Editing a minibinder against the Gins51 C-terminal domain-containing protein

The target is the Gins51 C-terminal domain-containing protein from Hadesarchaea archaeon.

Target sequence: MKDLTVEELARLCEQEMTSAGLGKLPDGFAQDVCKLLENLRSEVERKGGLERKLAERQLTEATRLVRRLCSLRAVKILVFLMSGKVAENLLESEKSFLSQVEALLNKAVEEMVSEERIAIRIPSVCARRLVVFRIAVQQKIVGVDGRMYGPFTPGEVANLPEENAEILVKHGFAEEIHTR

Starting binder sequence: SKRLIRMFSRIFRRLKRKANEDDPEVREIISELEELLKRGEDEDDDDVLHLISLRVGVLLYMLWEKIEESQ

Predicted structure:
Amino acid sequence: MKDLTVEELARLCEQEMTSAGLGKLPDGFAQDVCKLLENLRSEVERKGGLERKLAERQLTEATRLVRRLCSLRAVKILVFLMSGKVAENLLESEKSFLSQVEALLNKAVEEMVSEERIAIRIPSVCARRLVVFRIAVQQKIVGVDGRMYGPFTPGEVANLPEENAEILVKHGFAEEIHTR
Amino acid sequence: SKRLIRMFSRIFRRLKRKANEDDPEVREIISELEELLKRGEDEDDDDVLHLISLRVGVLLYMLWEKIEESQ
Repeated sequence: MKDLTVEELARLCEQEMTSAGLGKLPDGFAQDVCKLLENLRSEVERKGGLERKLAERQLTEATRLVRRLCSLRAVKILVFLMSGKVAENLLESEKSFLSQVEALLNKAVEEMVSEERIAIRIPSVCARRLVVFRIAVQQKIVGVDGRMYGPFTPGEVANLPEENAEILVKHGFAEEIHTR
Repeated sequence: SKRLIRMFSRIFRRLKRKANEDDPEVREIISELEELLKRGEDEDDDDVLHLISLRVGVLLYMLWEKIEESQ
């Protein structure tokens, strides 16, 4: 209804500092912030003397308050994420932020697991090959990755560590399936 | 969770070393952080721990902001 003001931004920041969870922001808040900042920038360009100085101070304060509000909310969002709790009142940009943080955390975990696997697997990194069995293998085999494979029947397809697959193909038990 | 409380305690100790404790606002933030972090270490209710963590996060941001202003 009313245009967003610097005073309203300040009040929203205070509410965010005191509320337990994320405060509810009005629909279209992001657009209202953009409009406020654009209007203040226009006033700085258009006005002179004292009026320009006042507009410059308001633009500086609005920018500071937006940064502060976003930062307070981001901290809370990260707490919800790390606690495994569902947050309410997220802006669309904040949903995007949360998704990106989740993706980065998953990537970091994957990288740590990869480094750990390298350290554990000093002998080798198991590349895999897809094979089809031509002869039954009635016993389970221990792969170079420490997993048990089999038993296998003729026609069965398996995705095996490269070293295991090479041995089976060399001895005629399986045939490599080319996936290129 | 208590792992989050312990992580915040580490961040707090780091920020506290940089803080200007002559500032009454900084002293209030530090006092509340100390109380909440101590309570969080002894708290078993996950919902209460979550509320403590939310408040600690806000207070840590405010403390960081005060440190940045003084530099």

All structures and binding outcomes described here are computational predictions, and none comes from an assay.

1. The first candidate changes binder Phe8 to Trp and Arg55 to Ile, and the predicted effect on affinity is strongly detrimental. In the starting design, our baseline, Phe8 of helix 1 rests on target Val79, while Arg55 of helix 3 hydrogen-bonds to the backbone of target Met17. The candidate cannot be placed reliably on the target. Trp may be too bulky, and an Ile side chain cannot make that bond, but either edit could be responsible. Neither is kept.

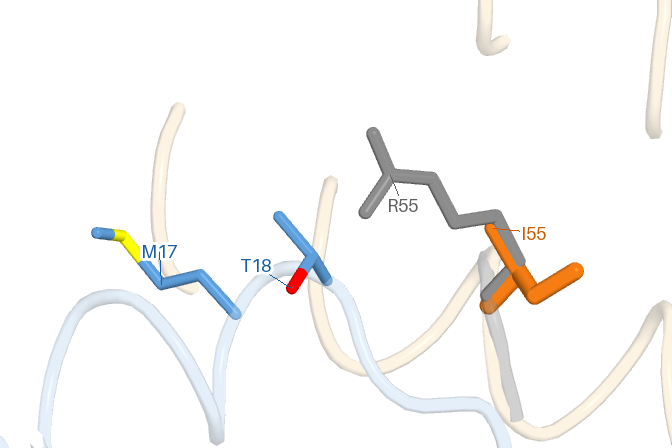
Arg55 to Ile, overlaid on the baseline pose, with the old side chain gray, the new one orange, and target Met17 and Thr18 blue. Each close-up shows one of several predicted models, with close polar atoms joined by dashes; the text goes by what most predictions agree on, which may be fewer bonds.

2. With Met7 to Asn and Tyr61 to Leu, modelled binding underperforms the baseline. Met7 lies against target Met82, whereas the shorter, polar Asn finds no lasting partner. Leu61 keeps the tyrosine's contacts with target Ser71 and Leu72 and adds Val75, and binder Val58 also reaches Leu72. Losing nonpolar contact at position 7 may outweigh these gains, though the missing aromatic ring could matter too. The baseline stands.

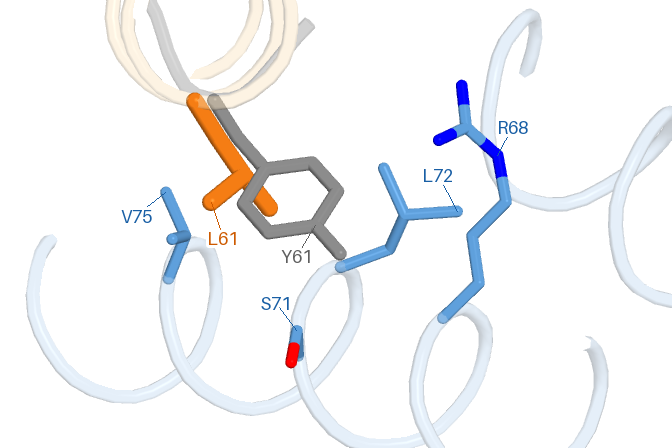
Tyr61 to Leu, beside target Arg68, Ser71, Leu72 and Val75.

3. The candidate carrying Asp47 to Glu and Leu51 to Gln is predicted to perform on par with the baseline. Either acid at position 47 forms a salt bridge with target Lys85, and either residue at 51 only grazes target Ala20. The flexible lysine presumably accommodates the longer acid. These edits are not carried forward.

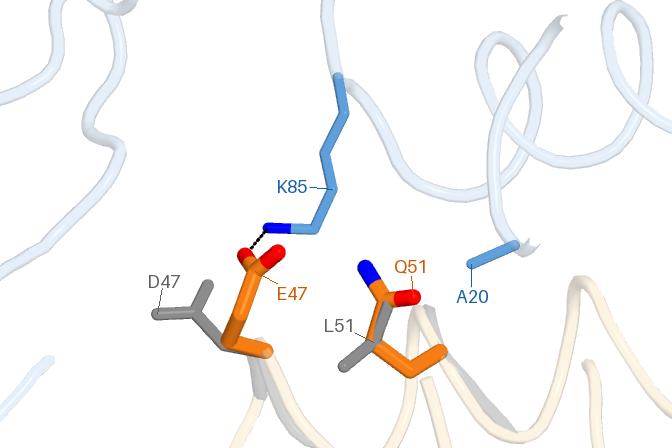
Asp47 to Glu and Leu51 to Gln, near target Lys85 and Ala20, with the old binder overlaid on the new pose.

4. Ser1 to Glu and Glu65 to Pro, computed against the baseline, come out sharply negative for binding. Ser1 sits in a loop and merely brushes target Ser83, while Glu65 in helix 3 pairs with target Arg68. No dependable complex emerges after the edits. I suspect the proline, which removes the charge and tends to disrupt helices, although it is not tested alone. Both edits are dropped.

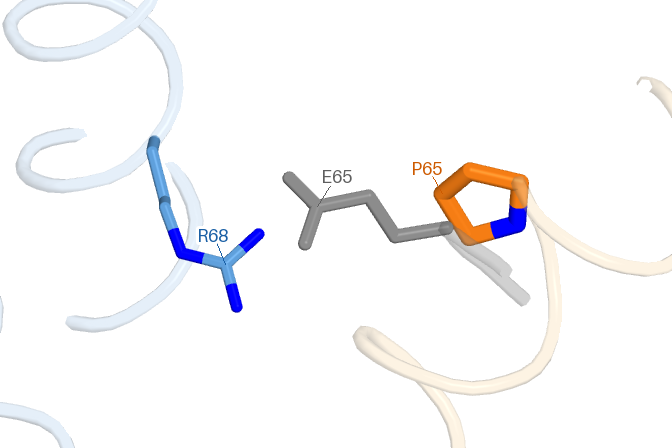
Glu65 to Pro, opposite target Arg68.

5. Leu4 to Val with Arg6 to Phe is expected to leave the binder holding the target more tightly. Both positions lie in helix 1. Val4 meets target Met82 just as Leu did, and position 6 has no consistent target contact as either Arg or Phe. The contacts therefore do not explain the gain, and I cannot assign it to one edit. This candidate becomes the baseline.

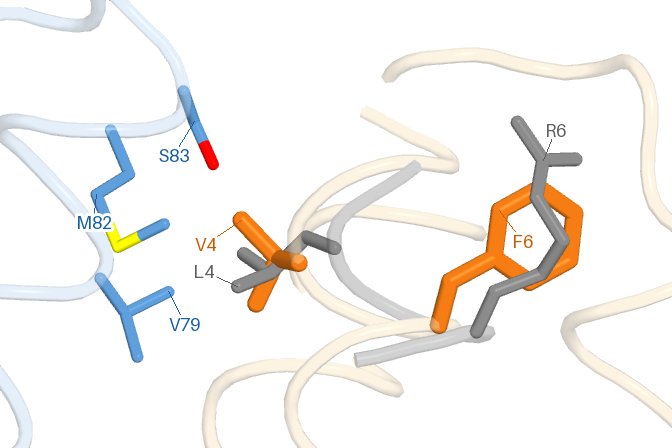
Leu4 to Val and Arg6 to Phe, with target Val79, Met82 and Ser83.

6. For Asp47 to Lys and Met62 to Gln, both in helix 3, the predicted effect on affinity is detrimental. The salt bridge to target Lys85 disappears, and Lys47 finds nothing in its place, as one might expect with like charges. Gln62 still lies against target Met17 but offers that greasy side chain a more polar neighbor. Either change could contribute, and neither is kept.

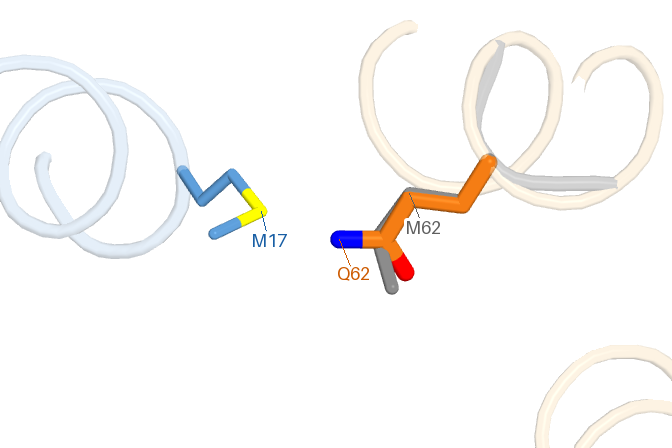
Met62 to Gln, beside target Met17, with the old binder overlaid on the new pose.

7. With Leu51 to Met and Leu54 to Tyr, modelled binding falls far short of the baseline. Leu51 is peripheral, just skimming target Ala20, but Leu54 nestles among target Lys76, Val79 and Phe80. The candidate has no trustworthy bound arrangement to inspect. My inference is that this central site has too little room for a hydroxyl-bearing aromatic ring, though Met51 may share the blame. The baseline stays.

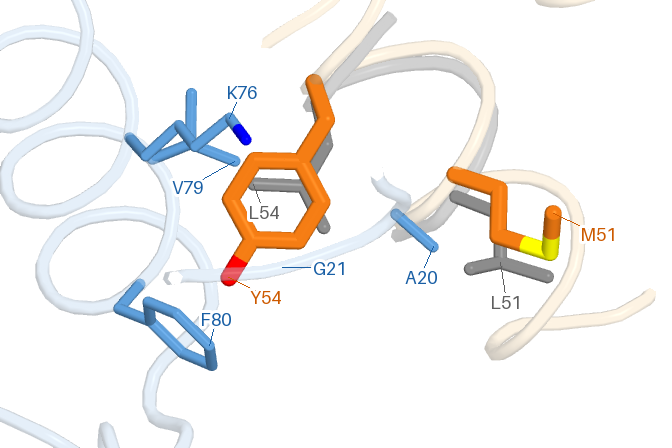
Leu54 to Tyr and Leu51 to Met, with target Ala20, Gly21, Lys76, Val79 and Phe80.

8. The candidate with Ser53 to Gly and Leu54 to Ile is predicted to perform better than the baseline. Position 53 makes only glancing contact with target Val79 before and after. Ile54 keeps target Lys76 and Val79 and, in this model, trades Phe80 for Ala20. Elsewhere, binder Val4 gains packing against target Val79 and binder His50 against target Ser83, while binder Val58 loses target Lys76. Ile branches closer to the backbone than Leu and, together with the smaller Gly, may let helix 3 seat more snugly. Both edits enter the baseline.

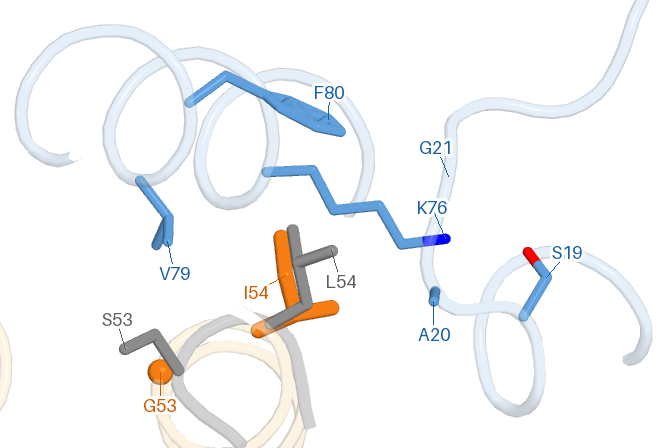
Leu54 to Ile and Ser53 to Gly, with target residues including Ala20, Lys76, Val79 and Phe80.

9. His50 to Leu and Met62 to Lys give a computed outcome that is strongly negative for binding. His50 contacts target Val79, Phe80, Ser83 and Lys85 and hydrogen-bonds to Ser83; Leu retains only Phe80 and Lys85. Lys62 gives up the contact with target Met17. Binder Arg3 also loses its hydrogen bond to the target Met82 backbone, and binder Asp46 its salt bridge to Lys85. Both edits remove interactions, so both are plausible causes, and both are discarded.

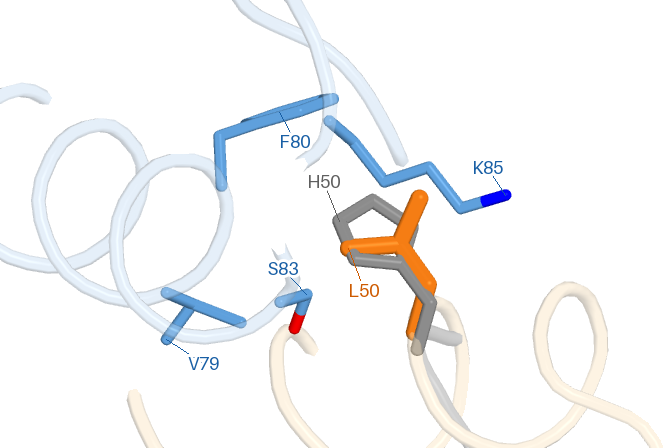
His50 to Leu, among target Val79, Phe80, Ser83 and Lys85.

10. Val4 to Ile with Trp64 to Leu is expected to leave binding about as tight as before. Ile4 keeps target Met82 but not Val79, and neither residue at 64 engages the target consistently. The links from binder Arg3 to target Met82 and binder Asp46 to target Lys85 vanish again, here without evident cost, which suggests that they contribute little. The baseline is unchanged.

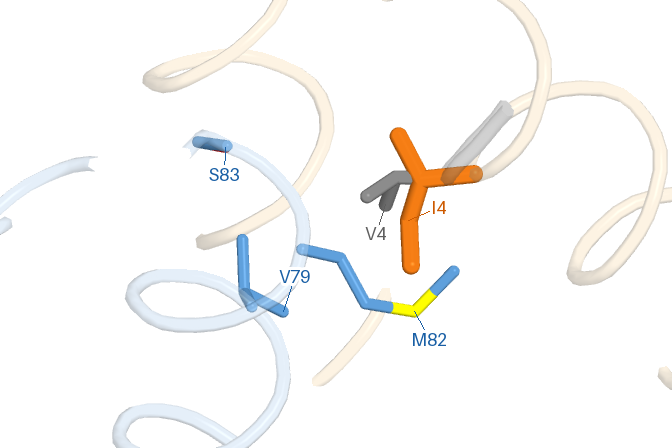
Val4 to Ile, near target Val79, Met82 and Ser83.

11. The predicted effect of Asp47 to Phe and Tyr61 to Arg on affinity is severely detrimental. In the baseline, Asp47 pairs with target Lys85, and Tyr61 lies across target Arg68, Ser71 and Leu72. The candidate's placement is too uncertain to read contacts from. Chemically, Phe cannot form the salt bridge, and Arg would bring positive charge close to Arg68, so each could hurt. Neither goes forward.

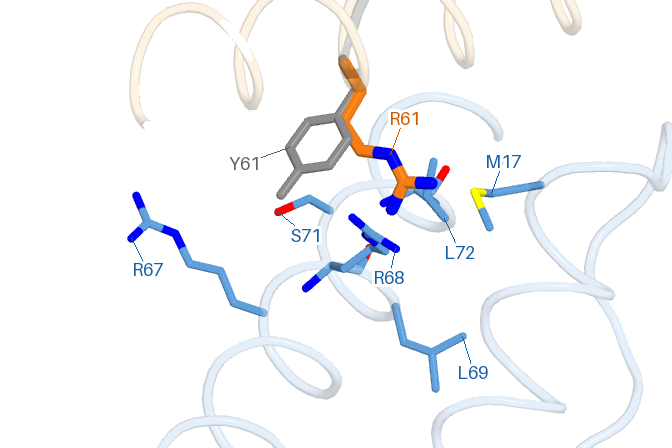
Tyr61 to Arg, overlaid on the baseline pose, with target residues including Arg68, Ser71 and Leu72.

12. With Lys18 to Tyr and His50 to Leu, modelled binding greatly underperforms the baseline. Position 18, in helix 1, has no stable target contact in either form. Leu50 again loses target Val79 and Ser83, hydrogen bond included; binder Val4 also leaves Val79, and binder Asp46 leaves target Lys85. Two large losses with different companion edits point toward His50, whose flat, polar ring can both pack and hydrogen-bond, although no candidate isolates it. The baseline holds.

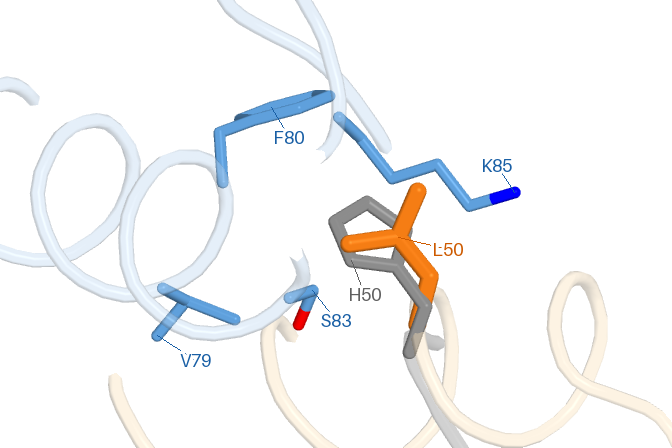
His50 to Leu, facing target Val79, Phe80, Ser83 and Lys85.

13. The candidate combining Arg55 to Ile and Val58 to Phe is predicted to perform far worse than the baseline. Arg55 normally bonds to the target Met17 backbone, and Val58 fits against target Met17 and Leu72. No convincing docked structure results. A phenyl ring may wedge the surfaces apart, but Ile55 also features in the first candidate's collapse, so the cause remains open. Both edits are set aside.

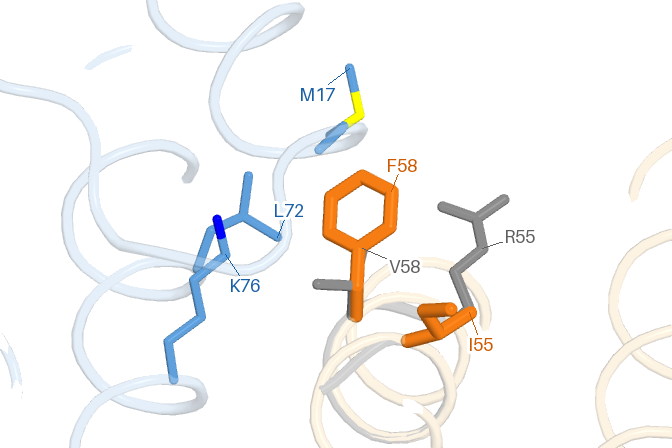
Val58 to Phe and Arg55 to Ile, overlaid on the baseline pose, with target Met17, Leu72 and Lys76.

14. Gly57 to Leu and Glu65 to Gln, computed against the baseline, are heavily negative for binding. Gly57 sits just within reach of target Val75, and Glu65 forms the salt bridge to target Arg68. The edited binder has no well-defined position on the target. Leu may demand space that glycine leaves free, while Gln preserves the shape of Glu but not its charge. Neither edit is retained.

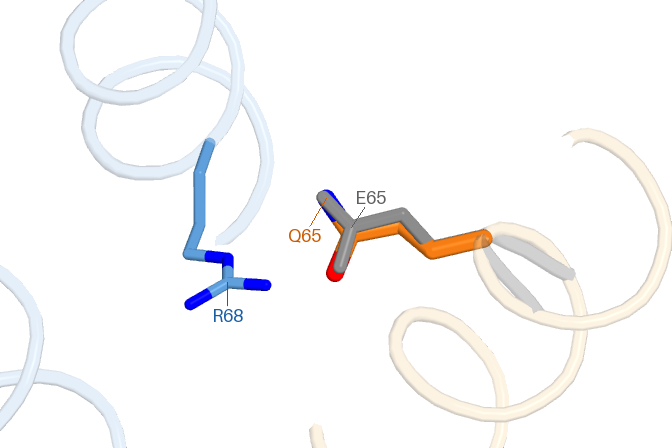
Glu65 to Gln, overlaid on the baseline pose, beside target Arg68.

15. Arg55 to Lys with Trp64 to Tyr is expected to leave the binder attached about as tightly as the baseline. Lys55 loses the hydrogen bond to the target Met17 backbone, position 64 still has no regular partner, and binder Arg3 lets go of target Met82. The Arg55 bond thus looks dispensable. If Ile55 contributes to the earlier losses, its lack of charge or its branched shape seems a likelier reason. The baseline remains.

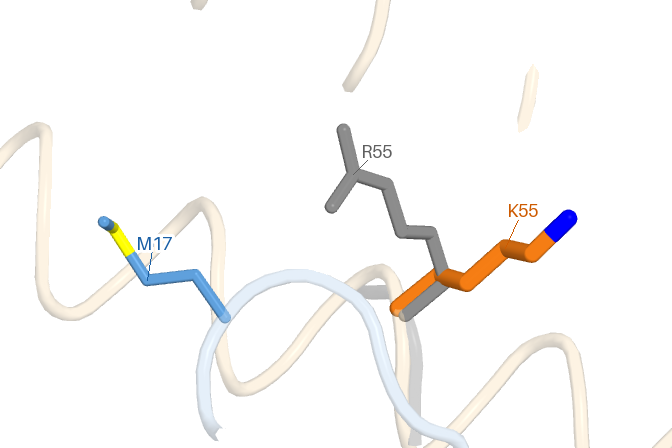
Arg55 to Lys, next to target Met17.

16. For Met7 to Phe and Met62 to Leu, the predicted effect on affinity is beneficial. Each keeps its predecessor's partner, Phe7 against target Met82 and Leu62 against target Met17. Binder Trp64 now leans on target Arg67, while binder Asp46 loses its salt bridge to target Lys85. Both replacements are nonpolar and less flexible than Met, so they may cost less to order on binding, though their contributions cannot be separated. Both are kept.

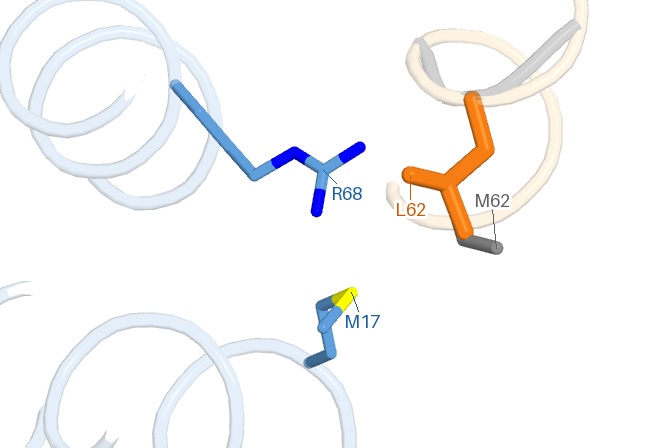
Met62 to Leu, with target Met17 and Arg68.

This last candidate is the best overall and is predicted to bind far better than the starting design, with a confidently modelled interface. It carries Leu4 to Val, Arg6 to Phe, Met7 to Phe, Ser53 to Gly, Leu54 to Ile and Met62 to Leu.

Final binder sequence: SKRVIFFFSRIFRRLKRKANEDDPEVREIISELEELLKRGEDEDDDDVLHLIGIRVGVLLYLLWEKIEESQ

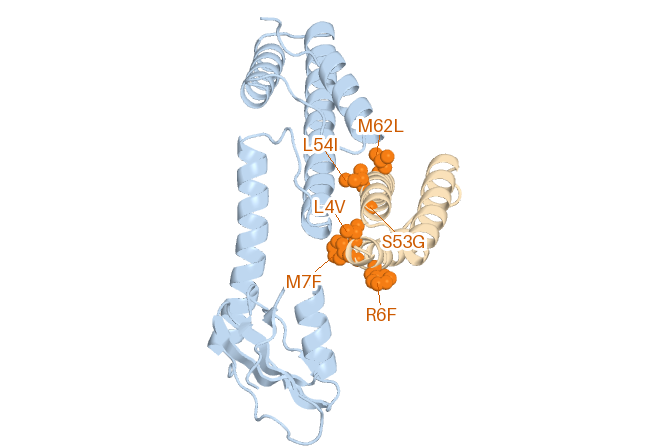
The final complex, with the target pale blue, the binder pale orange, and side chains that differ from the start as orange spheres.

The predictions favor a closely fitted nonpolar face built from binder helices 1 and 3. On helix 1, Val4, Phe7 and Phe8 cover target Met82, with Phe8 also on Val79. On helix 3, compact aliphatic side chains suit the center: in the final model Ile54 meets target Ala20, Lys76, Val79 and Phe80, Val58 meets target Met17 and Leu72, and Leu62 also covers Met17. Farther along, aromatic Tyr61 lies on target Arg68, Ser71 and Leu72, and Trp64 reaches target Arg67.

Around that face, the predictions favor His50, which combines packing with a hydrogen bond to target Ser83, and acids opposite the target's positive charges: Asp or Glu at 47 for Lys85, and Glu65 for Arg68. Binder position 55 appears to accept Arg or Lys, and position 64 seems fairly tolerant.

They disfavor candidates with extra bulk at binder positions 8, 54, 57 or 58, polar residues at 7 or 62, Leu at 50, Ile at 55, Leu or Arg at 61, or no acid at 47 or 65. Because every candidate pairs two edits, each of these single-position preferences remains an inference.